The target is a tail assembly chaperone from Streptomyces.

Target sequence: MATFSLDDIRSAADAKYGSTDIQIDDKTTVVLRNPLRLSKTERDELGSLQDKLDGDDALDQADVLADAIRLVAKDKKIAEKLIEQIDGDLALLAQVFSTYSKGTQAGEA

Starting nanobody, numbered sequentially along the chain: QLQLVESGGGLVQAGGSMRLSCAASRNTRFLSTGWHRQAPGKQRELVAKIELERIDYADSVKGRFTISRDNTKNTVYLQMNSLKVEDTAVYYCAAIAFITGIEYWGQGTQVTVSS

All structures and binding outcomes described here are computed, and none has been measured.

At first look, the mutant T28N/A97H is predicted to hurt binding badly relative to the starting design, which remains the reference. In that design, Thr28 of CDR1 rests against target Asp54, and Ala97 of CDR3 grazes target Gln50. The mutant cannot be placed reliably on the target, so its contacts offer no explanation.

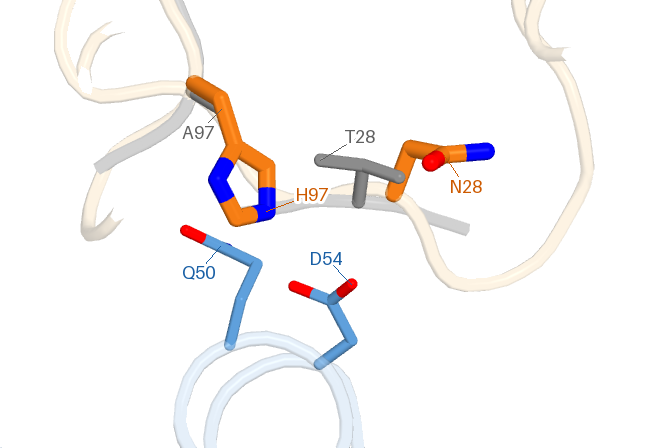
T28N and A97H laid onto the starting pose, with old side chains in gray, new ones in orange, and target Gln50 and Asp54 in blue. Each close-up shows one of several predicted models, with close polar atoms joined by dashes; the text counts only contacts that most of the models share.

One would expect L31T/E51D/F98M to bind more tightly than the reference. Met98 keeps the phenylalanine's contacts with target Leu53, Leu65, Ala94 and Phe97, and its backbone hydrogen bond to Gln50. In CDR2, Asp51 preserves a hydrogen bond to target Ser98 and a salt bridge to Lys102, while binder Thr31 touches target Phe97 as well as Ser98. Flexible methionine may fit the hydrophobic patch better, although no replacement is tested alone. All three are carried forward.

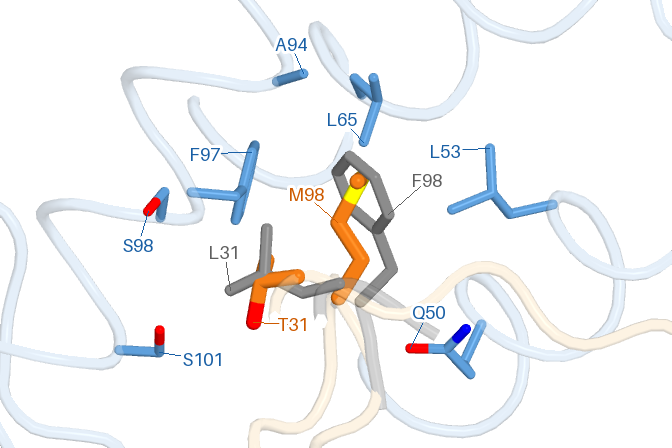
F98M and L31T near target Leu53, Leu65, Phe97 and Ser98.

Modelled against the target, N27I/M98I shows a large loss in affinity. Of the methionine's target partners, Ile98 retains only Phe97, perhaps because a shorter, β-branched side chain cannot span the patch. Ile27 finds no lasting contact, and its neighbours Thr28 and Arg29 lose hydrogen bonds to target Asp54 and Gln61.

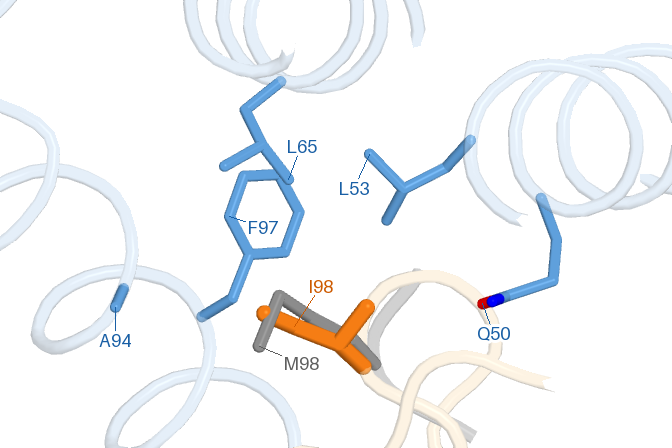
M98I among target Leu53, Leu65, Ala94 and Phe97.

In short, the prediction for N27T/I99M is much worse binding. In the reference, Asn27 hardly reaches the target, whereas Ile99 sits in a pocket of target Leu46, Leu49, Gln50, Leu53, Leu65 and Ala68. That makes I99M the likelier cause, but the mutant has no dependable bound structure to confirm it.

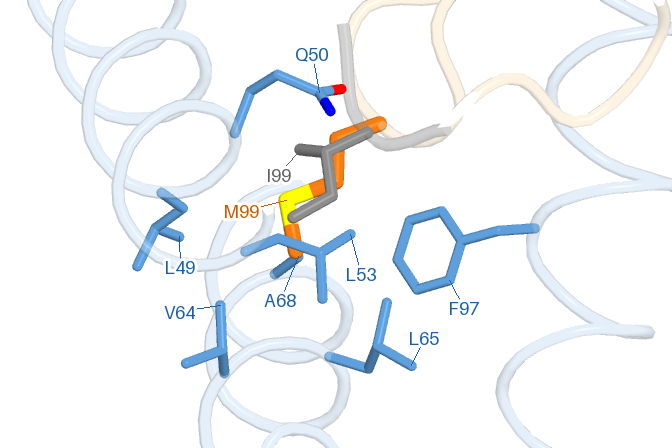
I99M with target Leu49, Leu53, Leu65 and Ala68.

A quick reading of the prediction for T31L/M98L/G101L suggests severe harm to binding. Leu98 holds only target Leu53, and Leu31 trades target Phe97 for Ser101. Binder Asp51 also loses its bonds to target Ser98 and Lys102. Leu101 adds packing against target Tyr100 and Ser101 that glycine lacked, apparently too little to compensate.

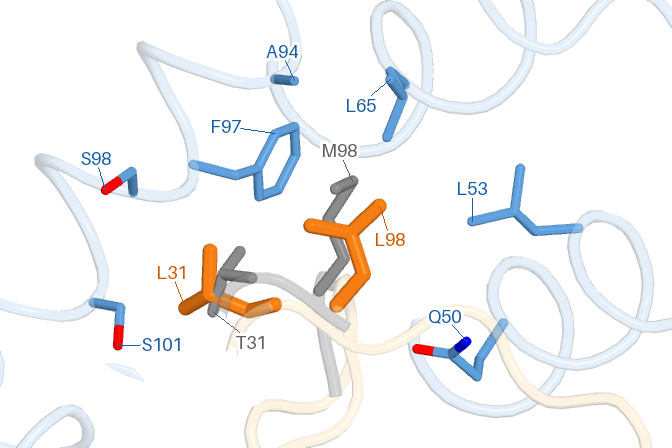
M98L and T31L near target Leu53, Phe97, Ser98 and Ser101.

The T31R/L52R/T100N mutant is expected to bind far more weakly than the reference. The original Thr31 lies against target Phe97 and Ser98, Leu52 against target Ala94, Gln95 and Ser98, and Thr100 against target Gln50. Two long, positive arginines may be poorly accommodated near target Lys102, but without a credible pose this is conjecture.

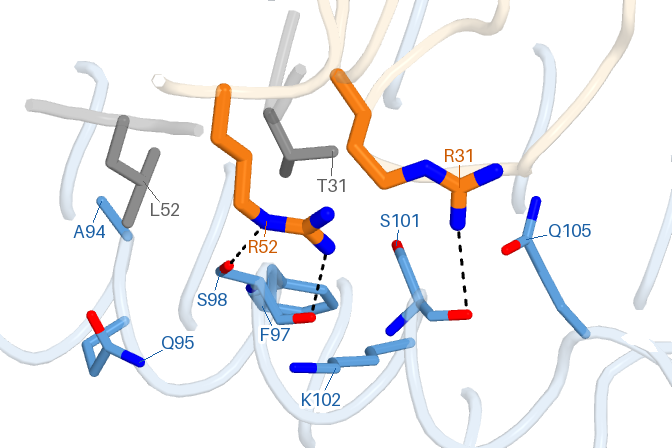
T31R and L52R beside target Ala94, Phe97, Ser98 and Lys102.

For T31A/I96L/I99V, the computed result is a large drop in affinity. Val99, one carbon smaller than isoleucine, touches target Phe97 but gives up Leu49, Leu53, Leu65 and Ala68, suggesting an underfilled pocket. Binder Ala31 only skims the surface that threonine packed against. New contacts from Leu96 to target Ser101 and Gln105, and from binder Glu53 to target Gln95 and Lys102, do not rescue the mutant.

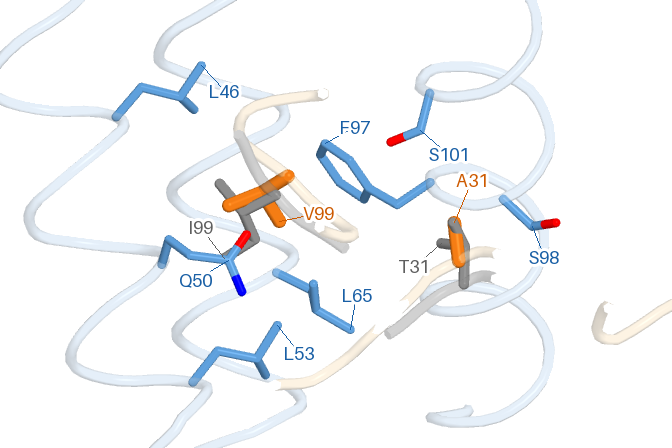
I99V and T31A with target Leu46, Gln50, Leu53 and Phe97.

The short verdict on N27Q/R29K/D51Q is little or no predicted change, so the reference stands. Gln27 stays peripheral, and Lys29 exchanges the arginine's hydrogen bond to target Gln61 for a backbone bond to target Gln50. Neutral Gln51 still bonds to target Ser98 and touches Lys102, which suggests that the lost salt bridge is dispensable here or is offset by the other replacements.

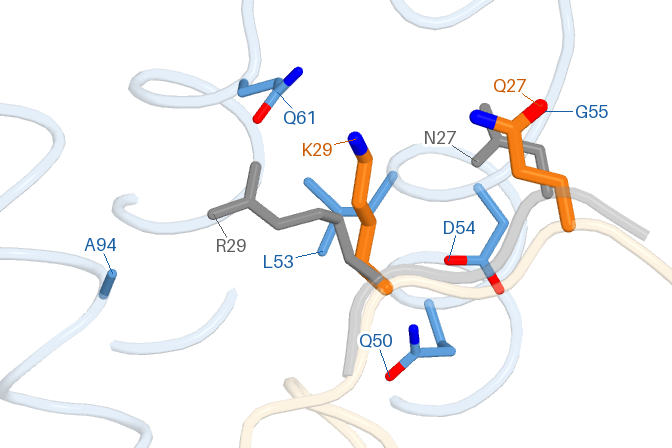
R29K and N27Q near target Gln50, Leu53, Asp54 and Gln61.

On a first pass, N27G/R29K/I99P seems very damaging to predicted binding, and no trustworthy complex emerges. Lys29 was tolerated in the preceding mutant, which directs suspicion elsewhere. Proline restricts the backbone and has no amide hydrogen, so it could disturb both the packing of Ile99 and its backbone bond to target Gln50. Gly27 may also loosen CDR1.

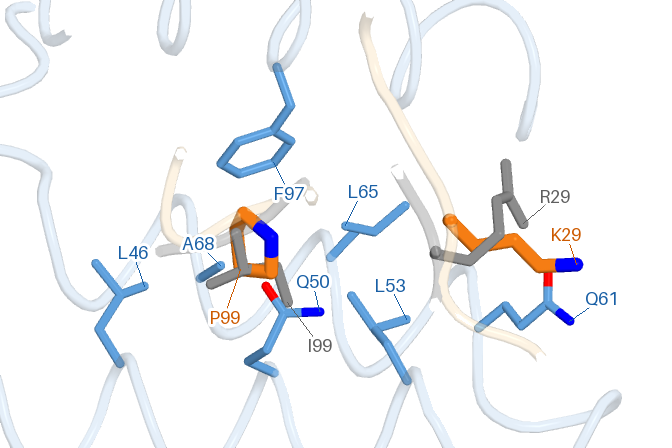
I99P and R29K with target Gln50, Leu53, Gln61 and Leu65.

One would expect much weaker binding from T31L/D51E/I99L than from the reference. Leu99 keeps all the isoleucine's partners and adds target Phe97, and Glu51 keeps the aspartate's polar bonds. However, binder residues 31 and 98 both lose target Phe97, and Met98 also loses target Leu65. The neighbouring side chains may compete for space, though these modest shifts hardly explain so large a loss.

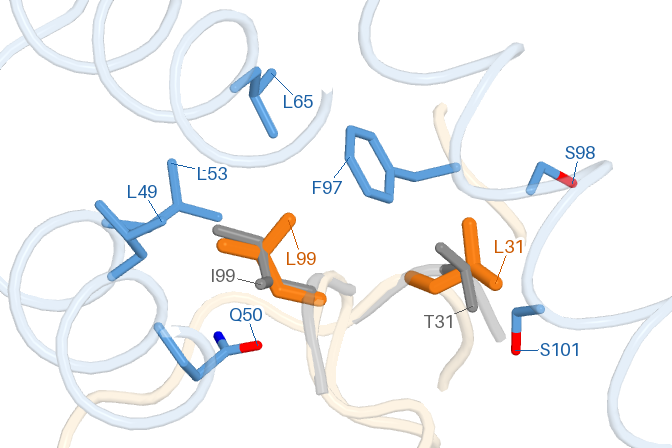
I99L and T31L among target Leu53, Leu65, Phe97 and Ser98.

Assessed against the target, R26N/D51Q/T100L gives a steep fall in predicted affinity. The replacements remove the charges behind two salt bridges, from binder Arg26 to target Asp51 and from binder Asp51 to target Lys102. They also put a larger, nonpolar residue where Thr100 meets target Gln50. The mutant's placement is too uncertain to separate these effects.

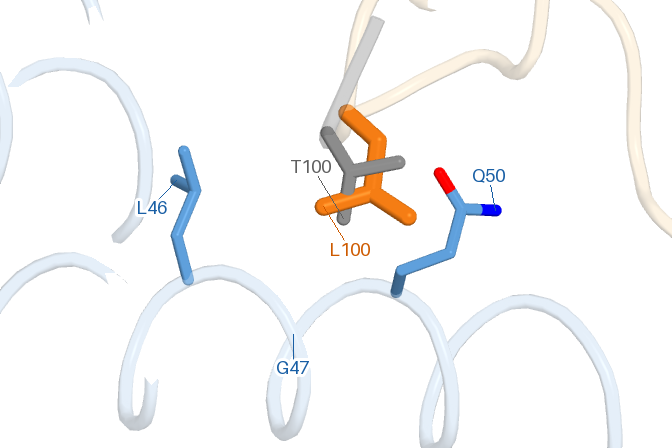
T100L beside target Leu46, Gly47 and Gln50.

Put briefly, N27S/T28Y is predicted to bind worse. Ser27 is as marginal as the asparagine it replaces. Whereas Thr28 packs and hydrogen-bonds with target Asp54, the much larger Tyr28 reaches target Gln50 and Asp51 instead, and binder Thr31 slips off target Phe97. A small hydroxyl side chain may suit position 28 better.

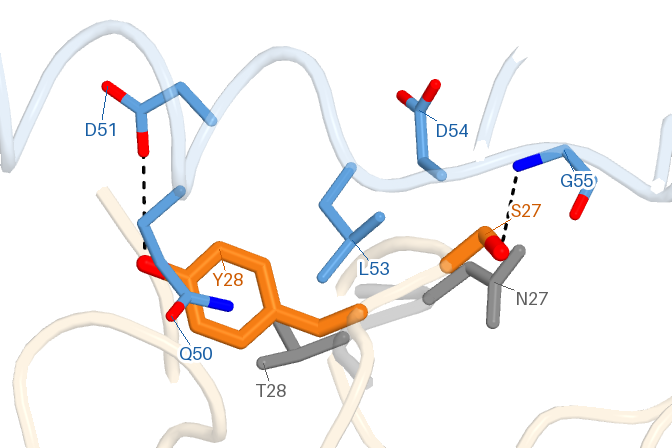
T28Y and N27S near target Gln50, Asp51 and Asp54.

At a glance, R29F/D51E/L52H appears to weaken binding in the model. Phe29 lies against target Gln61 but cannot supply the arginine's hydrogen bond. Glu51 keeps the salt bridge to target Lys102 while losing the bond to Ser98. His52 makes only faint contact where leucine covered target Ala94, Gln95 and Ser98, so a looser CDR2 plausibly contributes.

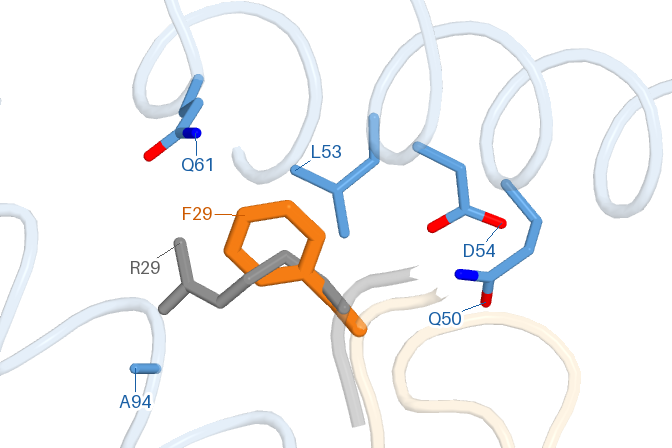
R29F with target Leu53, Asp54 and Gln61.

Compared with the reference, A97L/I99L/T100N is expected to bind far less tightly. Leu99 fills the pocket and Leu97 gains packing against target Gln50, but Asn100 loses the threonine's packing and backbone hydrogen bond with that same glutamine. Binder Arg29 also lets go of target Leu53 and Asp54. Changes around target Gln50 may therefore unseat CDR1 as well.

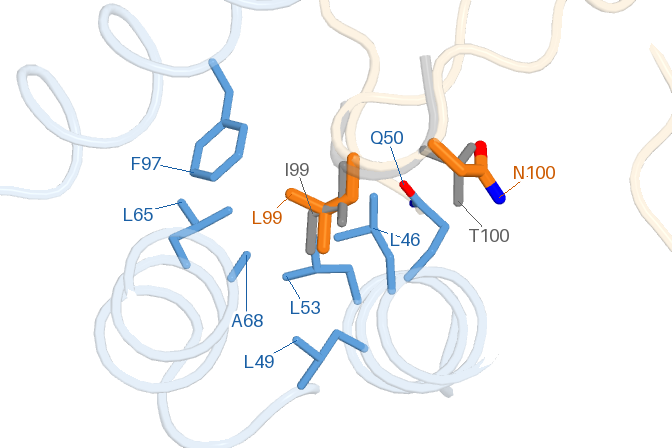
I99L and T100N among target Leu46, Gln50, Leu53 and Phe97.

Modelled on the target, R26H/R29L/I99L yields a gain in affinity and becomes the reference. His26 gives up the salt bridge to target Asp51, lies along target Asp54, Gly55 and Asp57, and bonds to the backbone of Asp54. Leu29 trades the arginine's hydrogen bonds for packing against target Gln61 and Leu65, while the backbone of binder Asn27 now bonds to target Asp57 and Gln61. Leu99 makes the same contacts as in two much poorer mutants, so the rearranged CDR1 may be what distinguishes this one.

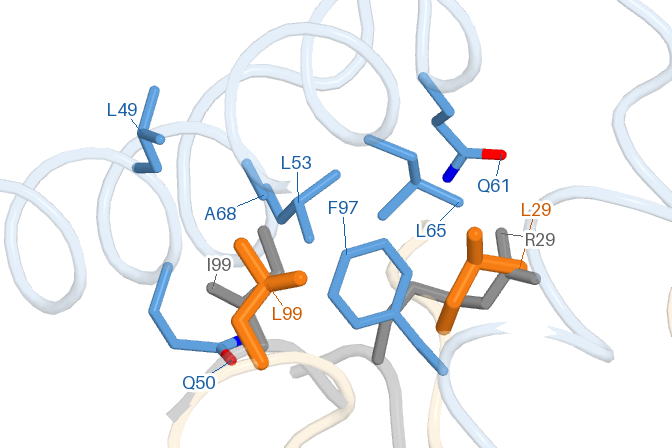
I99L and R29L with target Leu53, Gln61, Leu65 and Phe97.

The short prediction for T28S/T31L is better binding, and both replacements are carried forward. Ser28 keeps the threonine's hydrogen bonds to target Asp54 and the backbone of Leu53, so the methyl group seems unnecessary. Leu31 settles against target Ser101, which Thr31 only brushed, and binder Tyr104 gains contact with target Asp54. T31L also appeared in two poor mutants, so its value may depend on its surroundings.

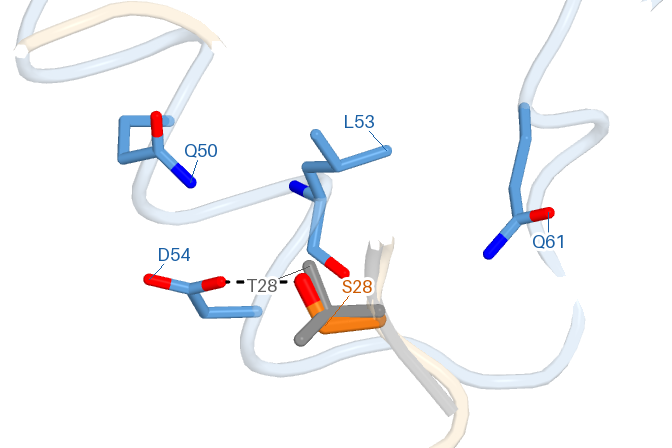
T28S beside target Gln50, Leu53, Asp54 and Gln61.

A first look at S28T/L52T/E53N points to weaker predicted binding. Thr28 preserves the serine's hydrogen bonds, so the clearer changes lie in CDR2. Thr52 loses the leucine's packing against target Ala94 and Ser98. The shorter, neutral Asn53 forfeits the glutamate's hydrogen bonds to target Gln95 and Ser98 and its salt bridge to Lys102. Together these probably loosen the hold on that helix.

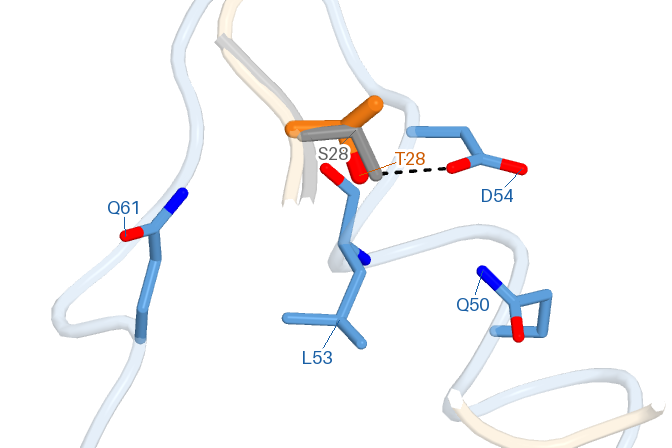
S28T beside target Gln50, Leu53, Asp54 and Gln61.

One would expect L29R/M98L to bind much more weakly than the reference. Arg29 hydrogen-bonds to target Gln61 and still touches Leu90, but abandons the leucine's contacts with target Leu53 and Leu65. Leu98 keeps target Phe97 and gains Leu65 while losing Leu53 and Ala94. Both replacements thus withdraw from target Leu53, which may account for the loss.

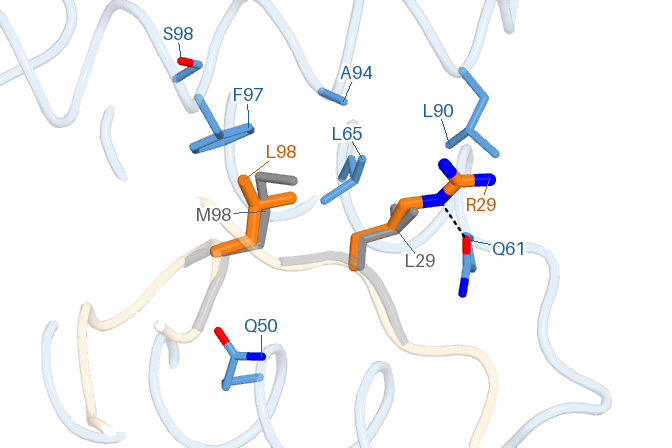
M98L and L29R near target Gln61, Leu65, Leu90 and Phe97.

The best design overall is the T28S/T31L mutant, which is predicted to bind far better than the starting nanobody and has a confidently modelled interface. It differs from the start by R26H, T28S, R29L, E51D, F98M and I99L, with position 31 restored to leucine.

Final sequence: QLQLVESGGGLVQAGGSMRLSCAASHNSLFLSTGWHRQAPGKQRELVAKIDLERIDYADSVKGRFTISRDNTKNTVYLQMNSLKVEDTAVYYCAAIAMLTGIEYWGQGTQVTVSS

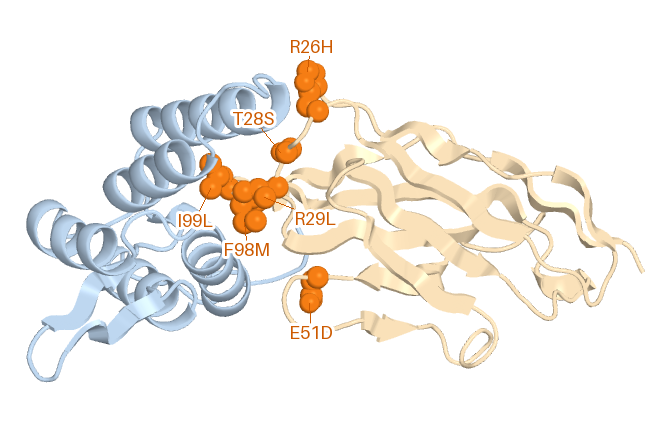
The final complex, with the target in pale blue, the binder in pale orange, and side chains that differ from the start as orange spheres.

The predictions favor a binder that covers the target's hydrophobic helical surface with CDR3 positions 98 and 99. Methionine is preferred at 98, against target Leu53, Ala94 and Phe97. Leucine or isoleucine suits 99, in the pocket lined by target Leu46, Leu49, Leu53, Leu65 and Ala68. The backbones of binder residue 99 and Thr100 secure this segment to target Gln50.

Around that core, the favored CDR1 has histidine at 26, a small hydroxyl residue at 28 to bond with target Asp54, and leucine at 29 to extend the nonpolar packing. In CDR2, the predictions favor Leu52 against target Ala94 and Ser98, and acidic Glu53 near target Lys102.

They disfavor mutants with leucine or isoleucine at 98, valine, methionine or proline at 99, larger residues at 97, leucine or asparagine at 100, or polar residues at 52. Because every mutant combines replacements, each of these preferences is an inference from residues tested together.